Researcher: The target is a DNA-binding response regulator from Bacteroidota, possibly just one domain of it.

Target sequence: MLRIALVEDNIYFRQGLEKIIAAMPEATLEASFRNAEAALADIGKINPDVFIVDINLGGLTGIEFIRQAKGILKTTEFLICTIHDDNPTIIDALKSGATGYLLKESTAEEMRAAITEIKGGGSPMSPYISRKVISLFNQSQPPAAGATDYRLSRREKEILDLLAQGLIYKEIAEKLFVAEGTIKKHFRNIYEKLQVQNKVEALNKYRGIR

Starting minibinder, 70 residues: SKKQDRLEFRYKVEILRRSLLLQDRGSEEAVQLLNDFLDELDDAKGADDSFNIAKRYYKKFEALYKRKMQ

Predicted structure:
Amino acid sequence: MLRIALVEDNIYFRQGLEKIIAAMPEATLEASFRNAEAALADIGKINPDVFIVDINLGGLTGIEFIRQAKGILKTTEFLICTIHDDNPTIIDALKSGATGYLLKESTAEEMRAAITEIKGGGSPMSPYISRKVISLFNQSQPPAAGATDYRLSRREKEILDLLAQGLIYKEIAEKLFVAEGTIKKHFRNIYEKLQVQNKVEALNKYRGIR
Amino acid sequence: SKKQDRLEFRYKVEILRRSLLLQDRGSEEAVQLLNDFLDELDDAKGADDSFNIAKRYYKKFEALYKRKMQ
């Protein structure tokens, strides 16, 4: 029996979530709160498996709630359900320890699937949010400090050395025993790290840092 | 499998979380470890390999986080 708690200040959406949970035979609603302050006041009396949390709560935010609650509810998985889809909000939510992130436009079926997925050890996210998380994943690499250190991996340096010898993508793929698509992905990463757009520019920068 | 794909995504989310927190503290080691992860993932030889890479780097990020954030 999966124990669910929720905090949502909008009565309409809160009652909708309560009905979704009531319709799940494997779940039970442990608590339903209008704001973070009420949830924190009762935090010692509950032990939910999943806590559904809205970010905008009129007082303490859902993100601030998760930061405080996570130290107390050590086994609870926190599932954000919110209207916010901007990168700074997603980043703050991830840093707070949220396990999943759904947009409020999610259907009842999507919410039930997310509750089931989080129990199974996943990280449920609305499709748009998961795409943004993947994009953030690639963008979390700031440029390396120092004029000559672009954080090129050993493999990336190997590829650039072969390119400098005059090999084309197919020949590099063959020499390294990988698919051509893999080499194209490596060159995309290399160009991004070197902040260049083509192989001539990449080689010029690489020669300057060898 | 769908279950393996979900667990792999969970590992990636956990890697990203720890990387973001470590980068806030100026960890150049976290930047390098993330680069190594992305490079190995690009070279992955199928879904099982991709999953094992994510699991291995999740453990590496967890160890780094414990050393730097404790």

What is the site like?

Modeller: Binder helix 1 lies across nonpolar target residues, including L94, M125 and F137, flanked by charged E77 and K95. Helix 2 reaches a more polar area around target R151, R155 and H186. All structures and outcomes here are computed rather than measured, and may be mistaken.

Researcher: Binder E28, in helix 2, forms a salt bridge with target R151. Is E28→A an upgrade over the start?

Modeller: No, it's predicted to be a sideways move, so the start remains the current lead. Alanine makes no lasting contact, which suggests the bridge is dispensable.

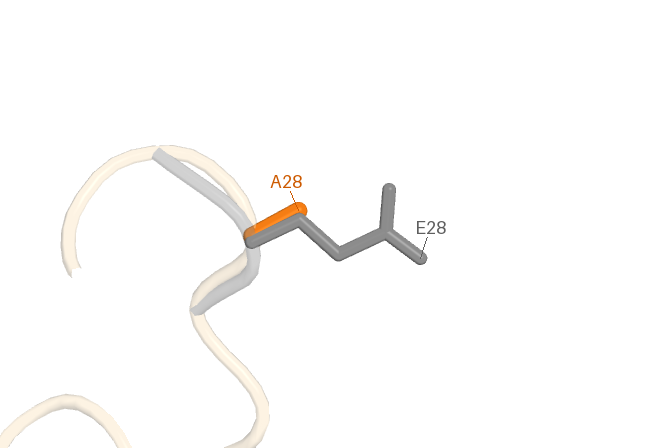
E28→A, with the old binder overlaid on the new pose and no target residue near enough to draw; close-ups show old side chains gray, new ones orange and target residues blue. Throughout, dashed lines are the polar contacts of just the one model drawn; the text follows the consensus of the predictions, so the two can differ.

Researcher: Binder L21, in helix 1, rests against target K95. Is the L21→K design worse at binding?

Modeller: Yes, it's predicted to be far worse. No reliable pose emerges, so repulsion between the two lysines is only a plausible guess.

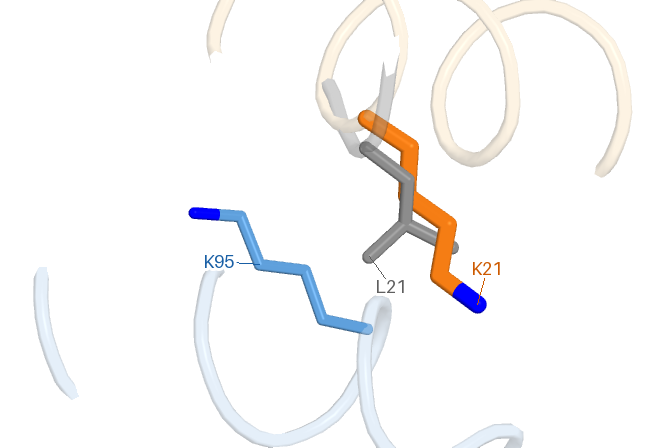
L21→K beside target K95.

Researcher: Binder A54, in helix 3, has no stable target contact. Does A54→T hurt or help?

Modeller: Neither, in the prediction. Threonine also stays off the target, and a few contacts lost elsewhere seem to cost little.

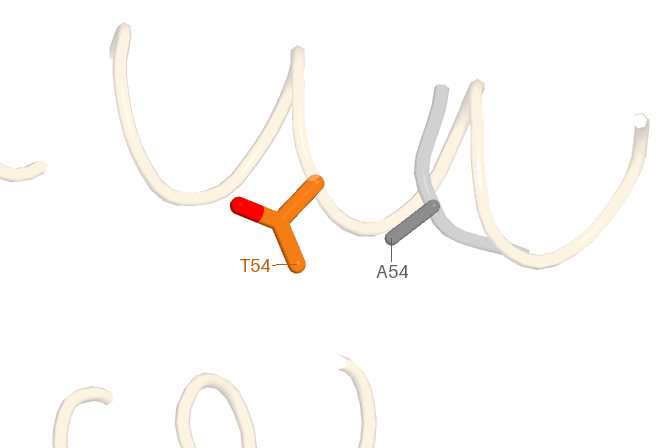
A54→T, with no target residue close enough to draw.

Researcher: Binder S19, in helix 1, also lacks a steady contact. What does S19→Y do to the interaction?

Modeller: It tightens the modelled interaction, and this design becomes the current lead. Tyrosine finds no steady partner itself, but binder L20 gains packing against target I91 and L94, while binder E28 loses its salt bridge. The benefit may be indirect, through how the helix sits.

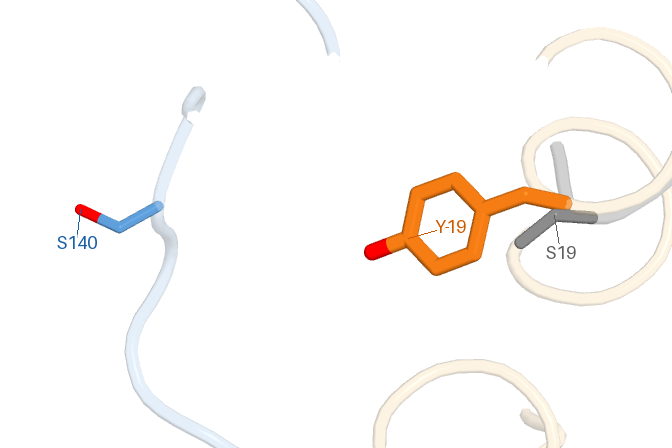
S19→Y near target S140.

Researcher: Binder V13, in helix 1, sits against target S123 and M125. Does V13→W improve binding?

Modeller: No, it makes predicted binding far worse. Tryptophan touches target L94, A98, M125 and V133 and hydrogen-bonds to the A98 backbone, while binder L20 loses target I91. Despite the new contacts, the ring may be too bulky for the helix to settle.

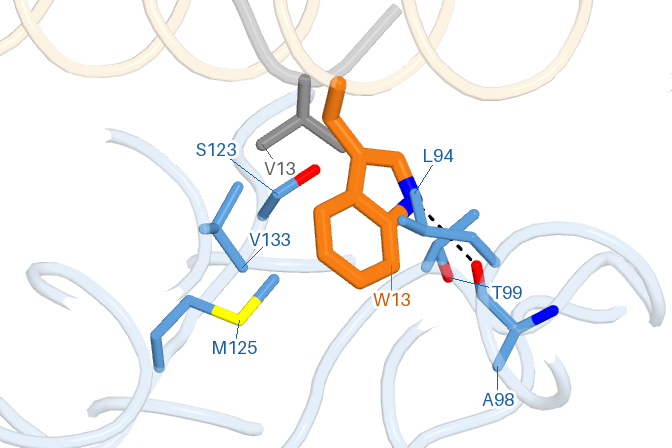
V13→W among target L94, A98, S123, M125 and V133.

Researcher: Binder F9, in helix 1, nestles among target S123, M125, S130, V133 and I134. Is F9→K an upgrade?

Modeller: No, it's a large predicted downgrade. Lysine makes a salt bridge with target E117 and a hydrogen bond to the S123 backbone. These apparently cannot replace an aromatic ring covering a largely nonpolar patch.

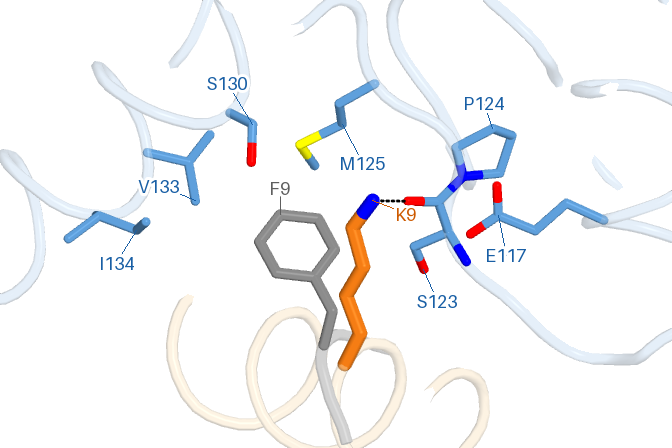
F9→K with target E117, S123, M125, S130, V133 and I134.

Researcher: Binder N35, in helix 2, hydrogen-bonds to the backbone of target R151 and touches S153. Is N35→R worse than the current lead?

Modeller: No, their predicted binding is comparable. Arginine keeps the backbone bond, which may be enough, although it puts a positive charge near target R151.

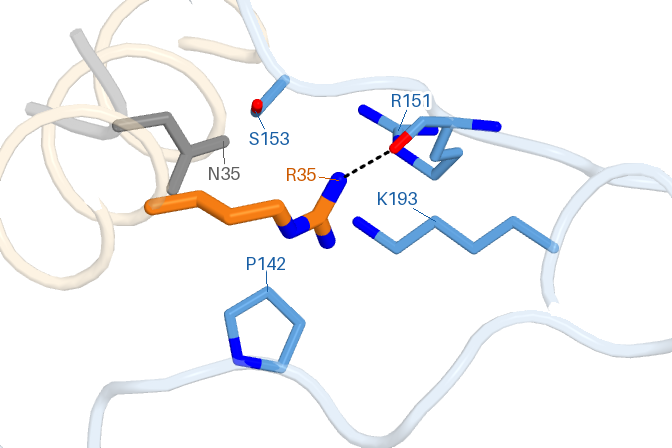
N35→R with target P142, R151, S153 and K193.

Researcher: Binder F9 covers its nonpolar patch, E28 now has no steady partner, and loop residue K45 hydrogen-bonds to the backbone of target F177. Do F9→L, E28→A and K45→S together hurt or help?

Modeller: They hurt predicted binding badly. Leucine only grazes target S123 and S130, and neither alanine nor serine holds a contact. Losing the ring is a likely cause, given F9→K, but this design doesn't isolate it.

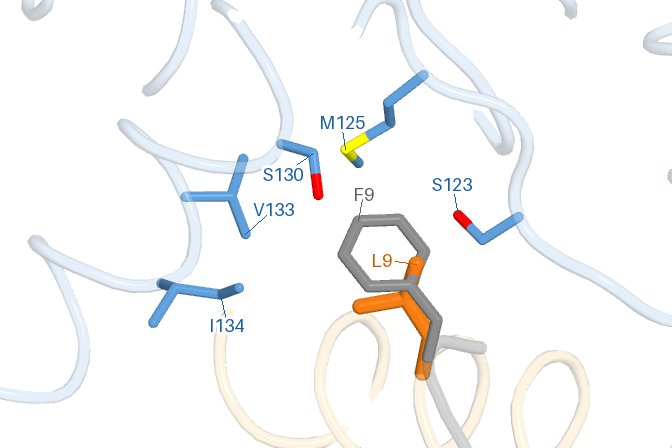
F9→L with target S123, M125, S130, V133 and I134.

Researcher: In binder helix 1, R6 touches target E117, while R10 bridges to target E77, hydrogen-bonds to the G122 backbone and lies along T99 and G121 to S123. In helix 2, D43 pairs with target R155, hydrogen-bonds to H186 and touches V178. What do R6→K, R10→Y and D43→N do?

Modeller: They greatly loosen the modelled interaction. Lysine still touches target E117, but tyrosine keeps only packing against G121 and G122, and asparagine disengages. The lost salt bridges and hydrogen bonds probably matter, though the blame can't be divided.

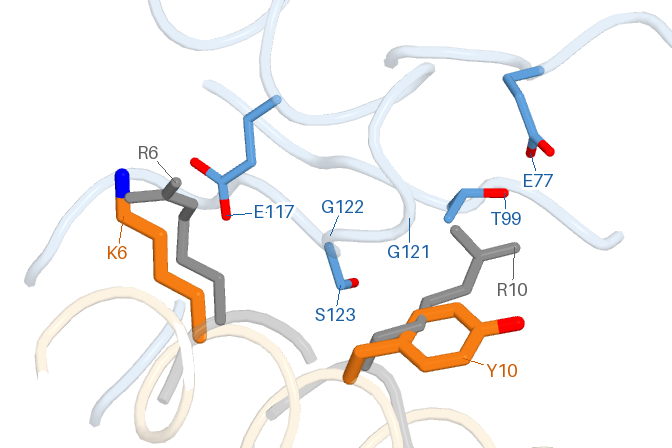
R10→Y and R6→K with target E77, E117, G121, G122 and S123.

Researcher: In binder helix 1, L16 contacts target L94, L136 and F137, and L20 contacts target I91, L94 and K95. Binder K45 bonds to target F177. Do L16→F, L20→I and K45→R improve binding?

Modeller: No, predicted binding gets worse. Phenylalanine keeps the same partners, isoleucine loses target L94, and arginine only brushes F177. Each substitution preserves the chemical class, so shape may be the problem.

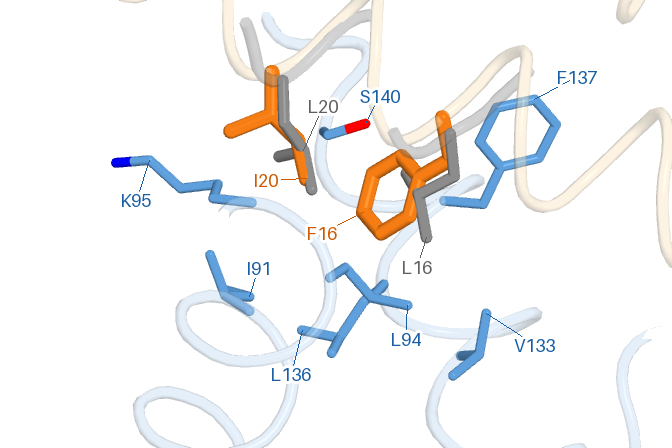
L16→F and L20→I with target I91, L94, K95, L136 and F137.

Researcher: Binder L20 has those same contacts. In helix 2, D36 hydrogen-bonds to the backbone of target R154, and F37 leans on target F137. Are L20→V, D36→E and F37→W an upgrade?

Modeller: No, a large downgrade is predicted, and the binder shifts position. Valine reaches only target K95, glutamate loses the backbone bond, and tryptophan stays against F137. Reduced packing, the lost bond or the added bulk could each contribute.

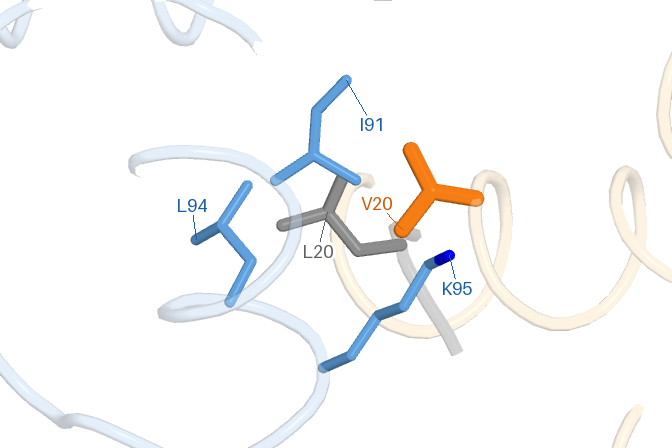
L20→V with target I91, L94 and K95.

Researcher: Binder R10 links target E77 with the loop around G122. Is R10→L alone worse at binding?

Modeller: Yes, far worse in the prediction. Leucine touches only target S123, the pose moves, and binder F9 and V13 both lose that serine. Arginine's reach, charge and hydrogen bonding probably hold helix 1 in place.

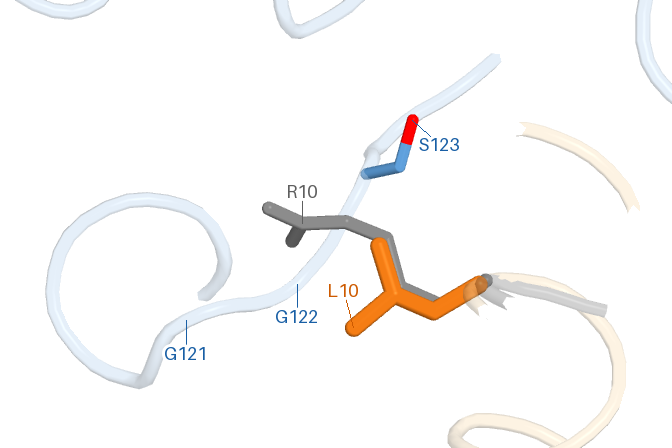
R10→L with target G121, G122 and S123, the old binder overlaid on the new pose.

Researcher: Binder R6 touches target E117, Q23 in helix 1 has no steady contact, and L34 in helix 2 rests on target F137. Do R6→Q, Q23→R and L34→K hurt or help?

Modeller: They help predicted binding, and join S19→Y in the current lead. Glutamine still touches target E117, arginine reaches Q141, and lysine only skims F137 and Q139. Binder K3 and I15 gain target G120 and F137 respectively, while binder L20 loses target L94. The new contacts may outweigh the losses, but no single substitution can take the credit.

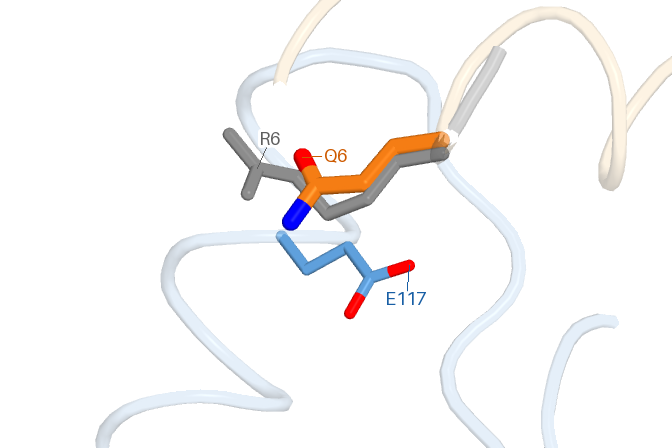
R6→Q beside target E117.

Researcher: Binder L20 now touches just target K95, Q32 in helix 2 hydrogen-bonds to the backbone of target L152, and A63 in helix 3 has no stable contact. What do L20→M, Q32→E and A63→K do?

Modeller: Nothing notable; the modelled interaction holds, and the lead is unchanged. Methionine spans target I91, L94 and K95, while glutamate and lysine make no lasting contact. Gains and losses may cancel, or all be small.

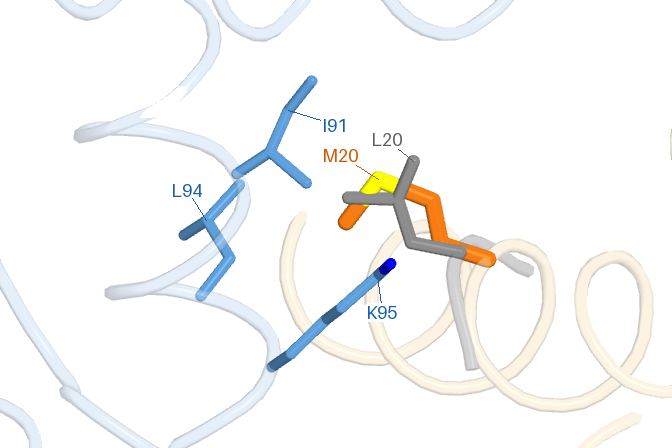
L20→M with target I91, L94 and K95.

Researcher: In binder helix 2, E28 grazes target R151, D42 forms a salt bridge with target K185, and D43 engages target R155, V178 and H186. Do E28→Y, D42→L and D43→Y improve binding?

Modeller: No, they make predicted binding worse, and the pose changes. Binder Y28 meets target F177, L42 meets target R155, and Y43 hydrogen-bonds to target E156 and H186. These contacts seem a poor trade for salt bridges to a basic surface.

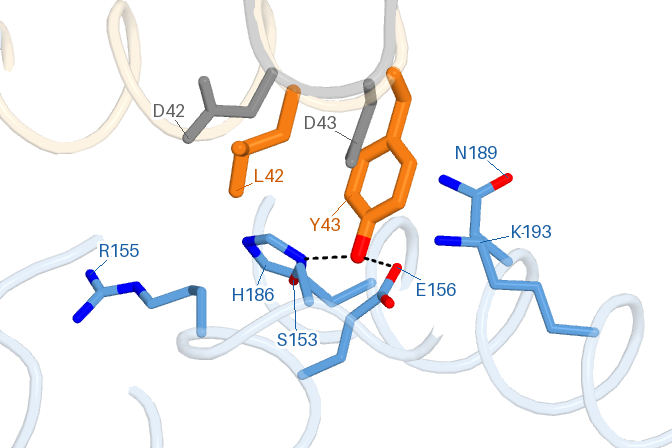
D43→Y and D42→L with target R155, E156, H186 and N189, the old binder overlaid on the new pose.

Researcher: Binder L20 still rests on target K95. Is L20→M by itself an upgrade?

Modeller: No, it's a predicted sideways move and isn't kept. Methionine again adds target I91 and L94, but binder R23 again comes near target K95. Those like charges might offset the extra packing.

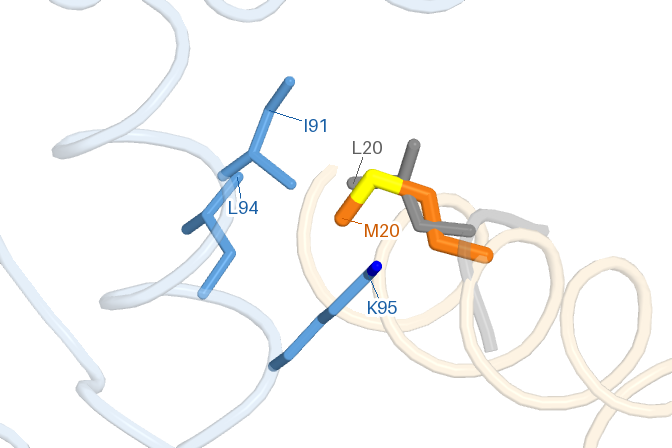
L20→M beside target I91, L94 and K95.

Researcher: Binder L38, in helix 2, lies against target F137. Is L38→M worse than the current lead?

Modeller: No, they're predicted to be comparable, so the lead stands. Methionine keeps that contact, suggesting either nonpolar side chain serves. Binder E28 regains its bridge to target R151 without evident benefit.

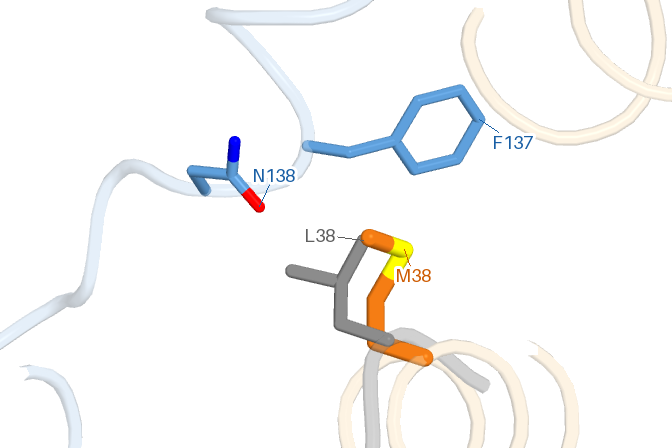
L38→M with target F137 and N138.

Researcher: Which design is best overall?

Modeller: The one carrying R6→Q, S19→Y, Q23→R and L34→K. It is predicted to bind far better than the start, with a confidently modelled interface.

Final sequence: SKKQDQLEFRYKVEILRRYLLLRDRGSEEAVQLKNDFLDELDDAKGADDSFNIAKRYYKKFEALYKRKMQ

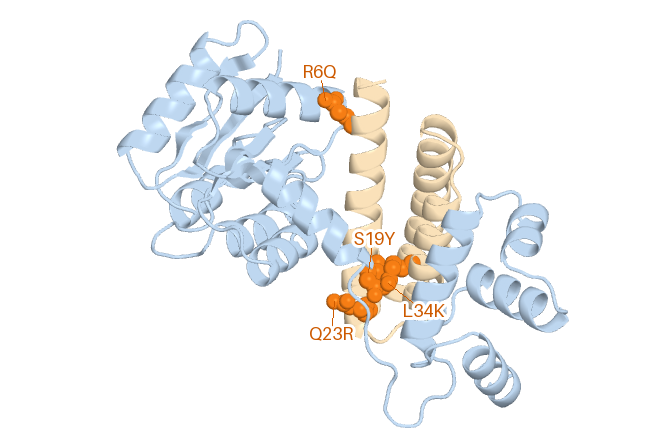
The final complex, with the target pale blue, the binder pale orange and side chains that differ from the start as orange spheres.

Researcher: What does this target want from a binder?

Modeller: The predictions favor a closely fitted helix 1. Single substitutions give the clearest evidence: keep phenylalanine at binder position 9 against target M125, V133 and I134, arginine at 10 for target E77 and the G122 backbone, a compact nonpolar residue at 13, and leucine rather than lysine at 21 beside target K95.

Combined substitutions suggest, less firmly, keeping leucine at binder position 16 and acids at 42 and 43, facing target K185 and R155. Leucine or methionine serves at binder positions 20 and 38. Tyrosine at 19 is favored, as are binder Q6, R23 and K34 as a set, while 28, 35 and 54 tolerate the single substitutions tried.

Avoid great bulk at 13, losing the ring at 9 or the arginine at 10, and assuming that extra contacts mean tighter predicted binding.